Student: The target is an S1 motif domain-containing protein from Spiroplasma, possibly just one domain of it. Its sequence is: MGTIVNITITKIVDFGAFCDAEIDGKIYKGLIHISEIADAYVTNVADYVTVGQQMDGYVISVDESKDQAKLSLKRVSQ

The starting binder is an antibody Fv: VH: QITLKESGPTLVKPTQTLTLTCTVSGFSLTEYGVHWIRQPPGKALEWLGVIWESGTTHYNAAFMSRLTITKDNSKNQVVLTMNNMDPVDTATYYCARNDFFSYALDYWGQGTLVTVSS VL: DIQMTQSPSSLSASVGDRVTITCKASQDIDVLLAWYQQKPGKAPKLLIYDAKNRATGVPDRFSGSGYGTDFTFTISSLQPEDIATYFCQQSMRFPFTFGQGTKLEIK

Structure prediction before any mutation:
């Protein structure tokens, strides 16, 4: 929550990108919504990320019961 | 209890603009996207578009020239506007909640039949 | 657009029968497929998401499987209340698209 973590992009879809996110030593299923990729209006997620890419992600929220996390790319530099 | 309910006119004339309101309860429009889907009588469901938590939208290209989706988070309302209605647009219109991680439509409104005729 | 083709378009089965419905996507959709039940005059109800996961409160006689382009939906022991149209929906690419539906009747 509010932290920057290492993520690995696993799948690109039209509404965003799925990833593996390492948070406190545990791997979560993450999703970066298309609205959280950049400050600009994003029309194609693949223009910004590639499957297998490792990068920093900002943790918006975590659901510990499902090992799921909402991530942001645009908030990393904010 | 999570609910969505479509409201608006049930009869419109060709060329008129349709406006439907989806009133939601049991969840916040700041946390969930809402989709609009329609089903012509006896036909398959057609996805119209979505408005995300952020307020950004995405529309089915087949309808985007005449389709607008807006919302008011404080009123718990999502509004569909569709211009230049034609008899082929006769359908039951649904709003449905987006599940963030599956992008399945986990809760649907009961639907409202909109008939377009003279 | 990704085309979703269901088979069969309709079927009739007896209570207790195993029912299988298939859904084929025209492009790879990974596991991003949902199954819905729509009873006459009612809104669709989500049964299966991510190809194989049952939604909350869905009986375990309903199941799904598949990956990529070929997906299967199964009712292990048909019940009288399962009279409905069933359809799949992909959520990998816009526009989200639905199968044409499979109308299930009880003999």
């Amino acid at each position: 929550m509010g932290t920057i973590v290492n993520i690995t992009i696993t799948k690109i879809v039209d509404f965003g990108a799925f990833c593996d996110a390492e948070i406190d030593g545990k791997i979560y299923k993450g999703l970066i919504h298309i609205s959280e990729i950049a400050d600009a209006y994003v029309t194609n997620v693949a223009d910004y990320v590639t499957v297998g890419q490792q990068m920093d992600g900002y943790v918006i929220s975590v659901d510990e019961s499902k090992d799921q996390a909402k991530l942001s790319l645009k908030r990393v530099s904010q | 209890q999570i609910t969505l309910k479509e409201s608006g006119p049930t009869l419109v004339k060709p060329t008129q603009t349709l406006t439907l309101t989806c009133t939601v309860s049991g969840f916040s429009l700041t946390e969930y996207g809402v989709h609009w889907i329609r089903q012509p009588p006896g036909k398959a469901l057609e996805w119209l578009g979505v408005i995300w938590e952020s307020g950004t939208t995405h529309y089915n290209a087949a309808f985007m020239s005449r389709l607008t989706i807006t919302k008011d988070n404080s009123k718990n309302q999502v509004v569909l506007t569709m211009n230049n209605m034609d008899p082929v647009d006769t359908a039951t219109y649904y709003c449905a909640r987006n599940d963030f991680f599956s992008y399945a439509l986990d809760y649907w409104g009961q639907g409202t039949l909109v008939t377009v005729s003279s | 657009d990704i085309q979703m083709t269901q088979s069969p378009s309709s079927l009739s089965a007896s209570v207790g029968d195993r029912v299988t419905i298939t859904c084929k996507a025209s492009q790879d959709i990974d596991v991003l497929l949902a199954w819905y039940q729509q009873k006459p005059g009612k809104a669709p109800k989500l049964l299966i998401y991510d190809a194989k996961n049952r939604a909350t409160g869905v009986p375990d006689r309903f199941s799904g499987s598949g990956y990529g382009t070929d997906f299967t939906f199964t009712i292990s022991s048909l019940q009288p209340e399962d009279i409905a149209t069933y359809f799949c929906q992909q959520s990998m690419r816009f526009p989200f698209t639905f199968g044409q539906g499979t109308k299930l009747e009880i003999k």

Where does it sit?

Tutor: On a patch of strands and loops. All structures and binding outcomes here are computed, not measured. Numbering is sequential along each chain; binder residues carry VH or VL, and the rest are the target's.

Aromatic VH side chains cover F15, L31, H33 and the stretch from Q68 to K70. VL loops touch F15 and F18 and form salt bridges with K11, D14 and K29.

Student: Do VL V31I and VL F94R make this a weaker binder?

Tutor: Yes, far weaker in the prediction. In CDR-L3, VL R94 keeps the backbone hydrogen bond to D14 and adds a salt bridge, but leaves F15, while VL R93 loses its own bridge to D14. VL I31 loses a faint touch on K11, and some CDR-H3 packing goes. Trading a ring for a competing charge may be the problem.

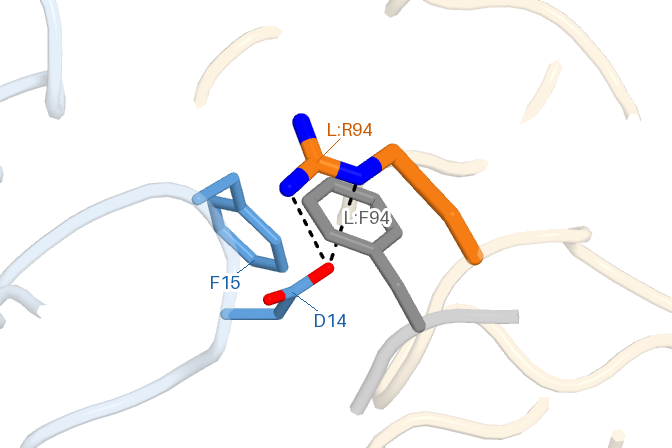
VL F94R beside target D14 and F15, with the old side chain gray, the new one orange and target residues blue. Each close-up shows one of several predicted models, with close polar atoms joined by dashes; some don't hold up in repeat predictions, and the text doesn't count them.

Student: Is the variant with VH S54R and VH Y103F going to bind worse?

Tutor: Yes, it is predicted to. VH F103, in CDR-H3, still lies against F15 and L31 but lacks the hydroxyl to bond with H33. VH R54, in CDR-H2, swaps a brush with S35 for a salt bridge to E36, though nearby K74 and R75 may repel it.

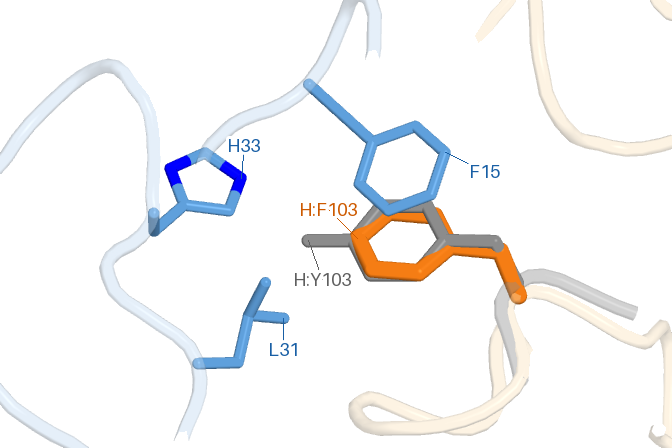
VH Y103F with target F15, L31 and H33.

Student: Does pairing VH S54R with VH F101E cost us anything?

Tutor: Yes, a great deal of predicted binding. VH F101 spans L31, Q68, A69 and K70; glutamate keeps only Q68 of these and pairs with K66. VH F100 and VH Y103 lose contacts with H33, and VH R54 again sits near E36 and R75. New salt bridges apparently cannot replace the lost packing.

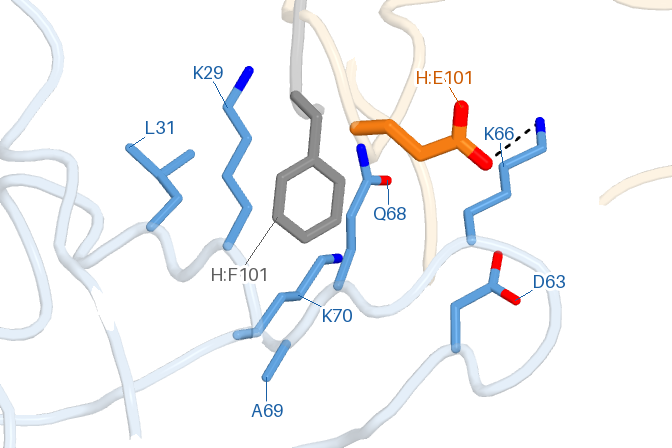
VH F101E among target L31, K66, Q68, A69 and K70.

Student: Do VL D30E and VL L32D undermine what the working design does well?

Tutor: Yes, modelled binding drops. In CDR-L1, VL E30 preserves the salt bridge to K11, while VL D32 gives up leucine's contact with F18 to join that same lysine. Losing the hydrophobic contact seems the likelier cause.

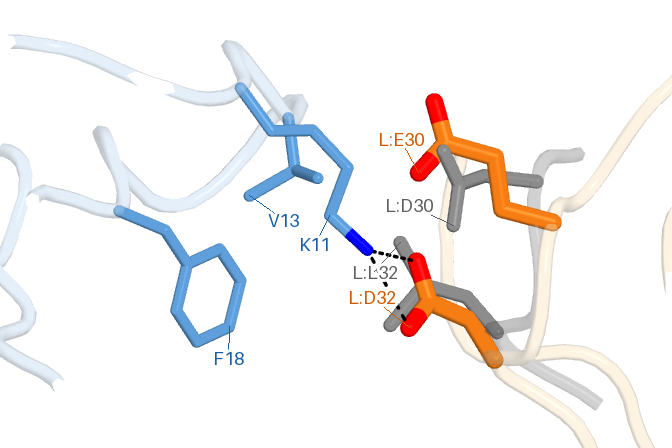
VL D30E and VL L32D near target K11, V13 and F18.

Student: Hypothetically, would VH E53Y with VH Y103W make binding worse or better?

Tutor: Worse, by prediction. VH Y53 reaches H33, where glutamate has no stable contact. VH W103 retains F15 and L31 and rests against H33 instead of hydrogen bonding to it. The larger rings may fit less comfortably, but the contacts leave that open.

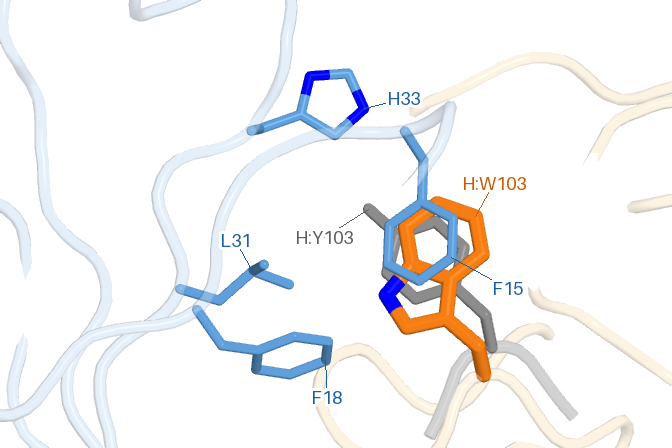
VH Y103W with target F15, F18, L31 and H33.

Student: Is the variant with VH F100R and VH Y103F an improvement?

Tutor: No, it is a predicted step backward. VH F100 lies against L31, H33 and K70, whereas arginine only grazes L31 and K70. A positive charge plausibly suits that leucine and lysine poorly. VH F103 also gives up the hydrogen bond to H33.

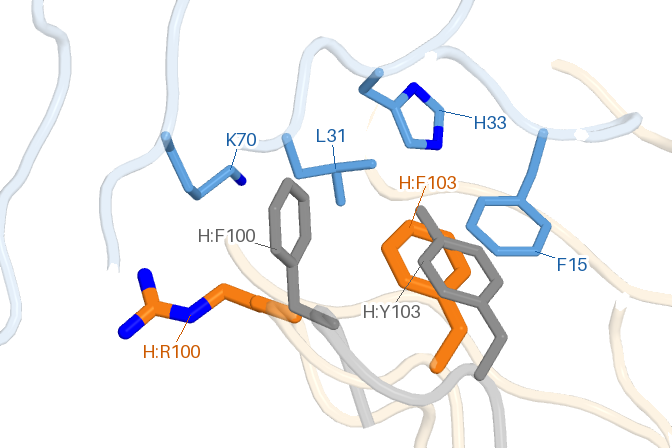
VH F100R and VH Y103F facing target F15, L31, H33 and K70.

Student: Do VH T57A and VH Y103E weaken the binder?

Tutor: No, it is predicted to be stronger, and this becomes the working design. VH E103 keeps F15 but loses L31 and the bond to H33, and VL F96 leaves F15. VH A57 just brushes Y41, as threonine does. Meanwhile VH W52 gains a hydrogen bond to H33 and contact with I34. That shift may explain the gain, though neither substitution is tested alone.

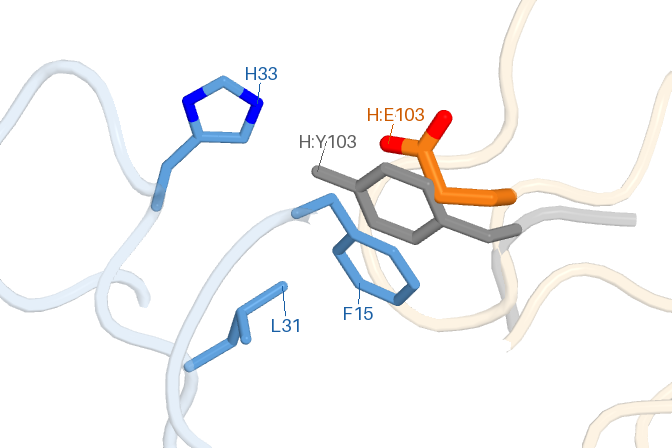
VH Y103E beside target F15, L31 and H33.

Student: Will the variant with VH F101S and VL D30W bind worse?

Tutor: Yes, the computed loss is large. Of the broad surface under VH F101, little serine reaches only Q68. VL W30 lies against K11 and F18 but forfeits the salt bridge, and VH W52 loses its recent gains. Removing the VH ring probably leaves hydrophobic surface poorly covered.

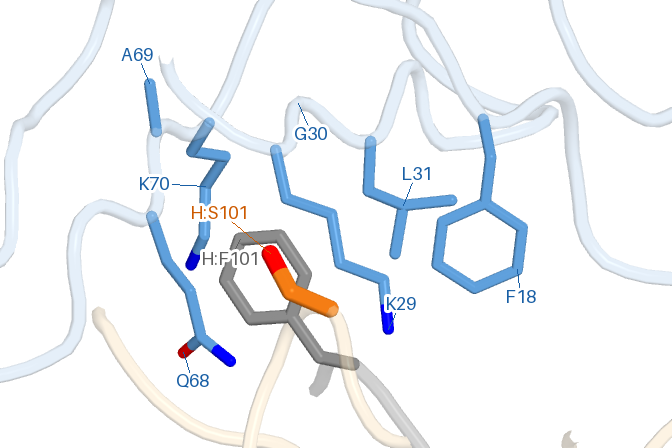
VH F101S with target G30, L31, Q68, A69 and K70.

Student: Is there a cost to VH F100Y with VL M92F?

Tutor: No, predicted binding holds about level, and the working design stays as it is. VH Y100 still meets L31, H33 and K70. VL F92 keeps V13 and the hydrogen bond to D14, which joins backbones and so needs no particular side chain.

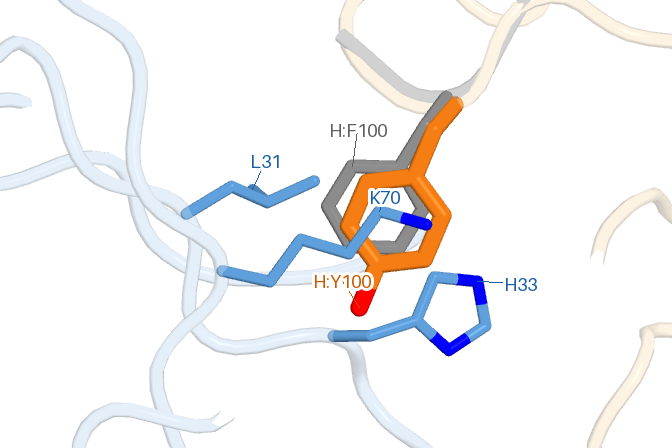
VH F100Y against target L31, H33 and K70.

Student: Do VH W52Q and VH F101Q undermine the working design?

Tutor: Yes, severely, in the model. VH Q52 only skims H33 and I34, losing tryptophan's packing and hydrogen bond. VH Q101 keeps L31 and Q68 and bonds to the backbones of K29 and A69, but VH F100 slips off L31 and H33. Polar contacts seem a poor exchange for these rings.

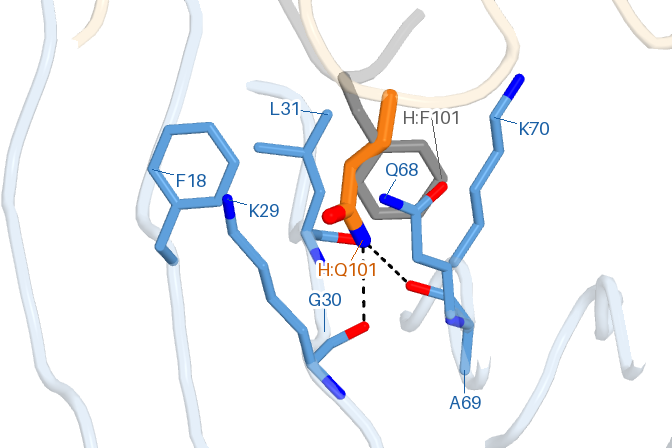
VH F101Q among target F18, K29, L31, Q68 and A69.

Student: Would VH W52Y with VH F100Y be worse or better?

Tutor: Better, the prediction says, and both enter the working design. VH Y52 holds H33 and I34 without tryptophan's hydrogen bond, and VH Y100 keeps phenylalanine's partners. VL F94 leaves F15, but Y41 now bonds with the VH A57 backbone and with VH H58, which also rests against it. Perhaps the smaller ring at VH 52 lets CDR-H2 settle closer, though credit belongs to the pair.

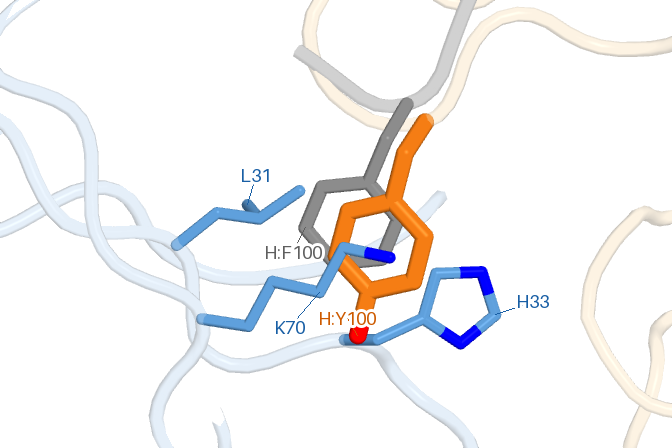
VH F100Y beside target L31, H33 and K70.

Student: Do VH E53M and VH S54D improve on that?

Tutor: Yes, predicted binding improves, and both are carried forward. VH M53 lies against H33, which glutamate does not steadily reach, and VH D54 firms up serine's faint contact with S35. VL F96 regains F15, although VH H58 loses its hydrogen bond. A snugger CDR-H2 is a reasonable explanation.

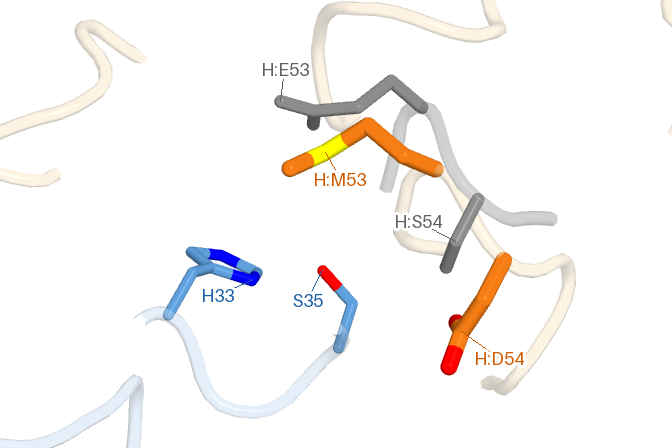
VH E53M and VH S54D with target H33 and S35.

Student: Do VH E103I and VL F94K make a weaker binder?

Tutor: Yes, much weaker, as modelled. Yet VH I103 still touches F15, and VL K94 keeps the packing and backbone bond with D14. VL F96 moves from F15 to D14. These small changes do not explain so large a drop.

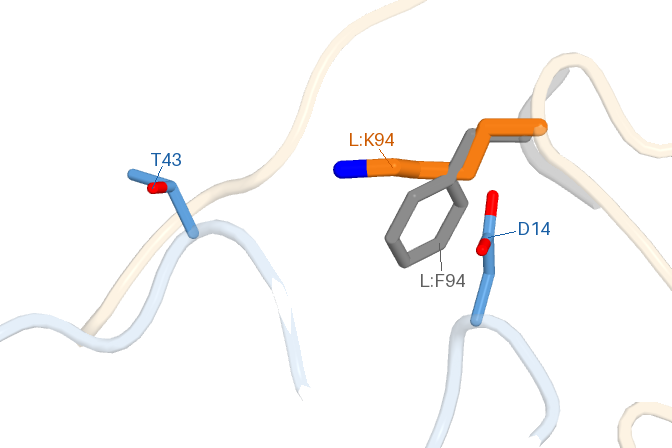
VL F94K near target D14 and T43.

Student: Is the variant with VH Y52N and VL R93H going to bind worse?

Tutor: Yes, it is expected to be far worse. VH N52 keeps H33 but loses I34, and VL H93 replaces the salt bridge to D14 with a hydrogen bond. VL F94 takes over F15 from VL F96. Both the missing ring and the missing charge could matter.

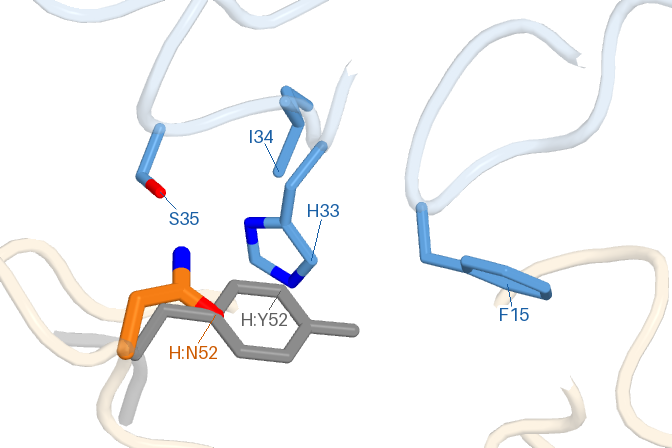
VH Y52N with target F15, H33, I34 and S35.

Student: Do VH H58V and VL D50Q cost us anything?

Tutor: Yes, predicted binding falls. VH V58 loses histidine's contact with Y41. VL 50, in CDR-L2, has no lasting target contact before or after this substitution, so the loss at Y41 is the likelier cause.

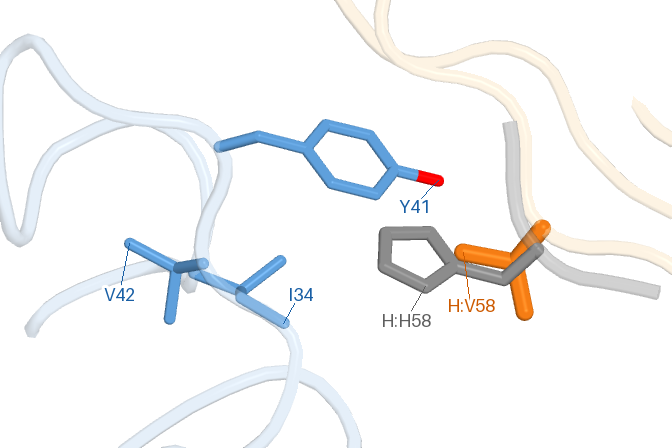
VH H58V near target I34, Y41 and V42.

Student: Which design is best overall?

Tutor: The one carrying VH W52Y, E53M, S54D, T57A, F100Y and Y103E, with VL unchanged. It is predicted to bind far better than the start, and its interface is modelled with confidence: VH: QITLKESGPTLVKPTQTLTLTCTVSGFSLTEYGVHWIRQPPGKALEWLGVIYMDGTAHYNAAFMSRLTITKDNSKNQVVLTMNNMDPVDTATYYCARNDYFSEALDYWGQGTLVTVSS VL: DIQMTQSPSSLSASVGDRVTITCKASQDIDVLLAWYQQKPGKAPKLLIYDAKNRATGVPDRFSGSGYGTDFTFTISSLQPEDIATYFCQQSMRFPFTFGQGTKLEIK

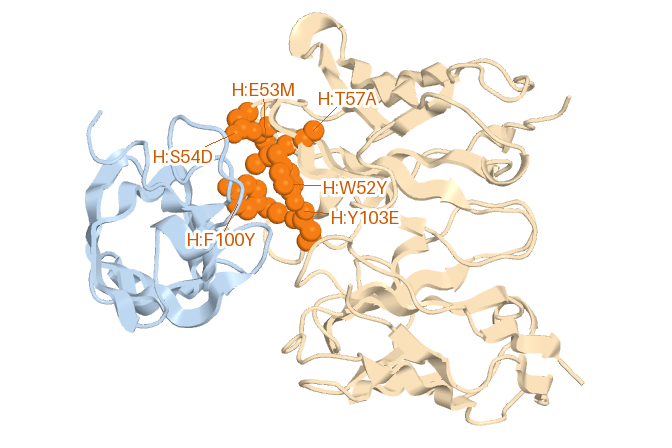
The final complex, with the target pale blue, the binder pale orange and side chains that differ from the start as orange spheres.

Student: So what does this target want from a binder?

Tutor: Substitutions come in pairs here, so preferences at single positions are inferred. The predictions favor an aromatic core: phenylalanine at VH 101 over L31 and Q68 to K70, tyrosine or phenylalanine at VH 100 beside it, and a ring at VH 52, tyrosine in the best design, against H33 and I34.

Around that, they favor VH M53 on H33, VH D54 on S35, VH A57 and VH H58 at Y41, and VH E103 by F15. On VL, they favor an acid at 30 for K11, hydrophobic residues at 32 and 92 near V13, arginine at 93 and phenylalanine at 94 around D14, with VL F96 retained against F15.

They disfavor replacing the core rings or VL F94 with small, polar or charged side chains, and putting arginine at VH 54 or aspartate at VL 32, even when a new salt bridge forms.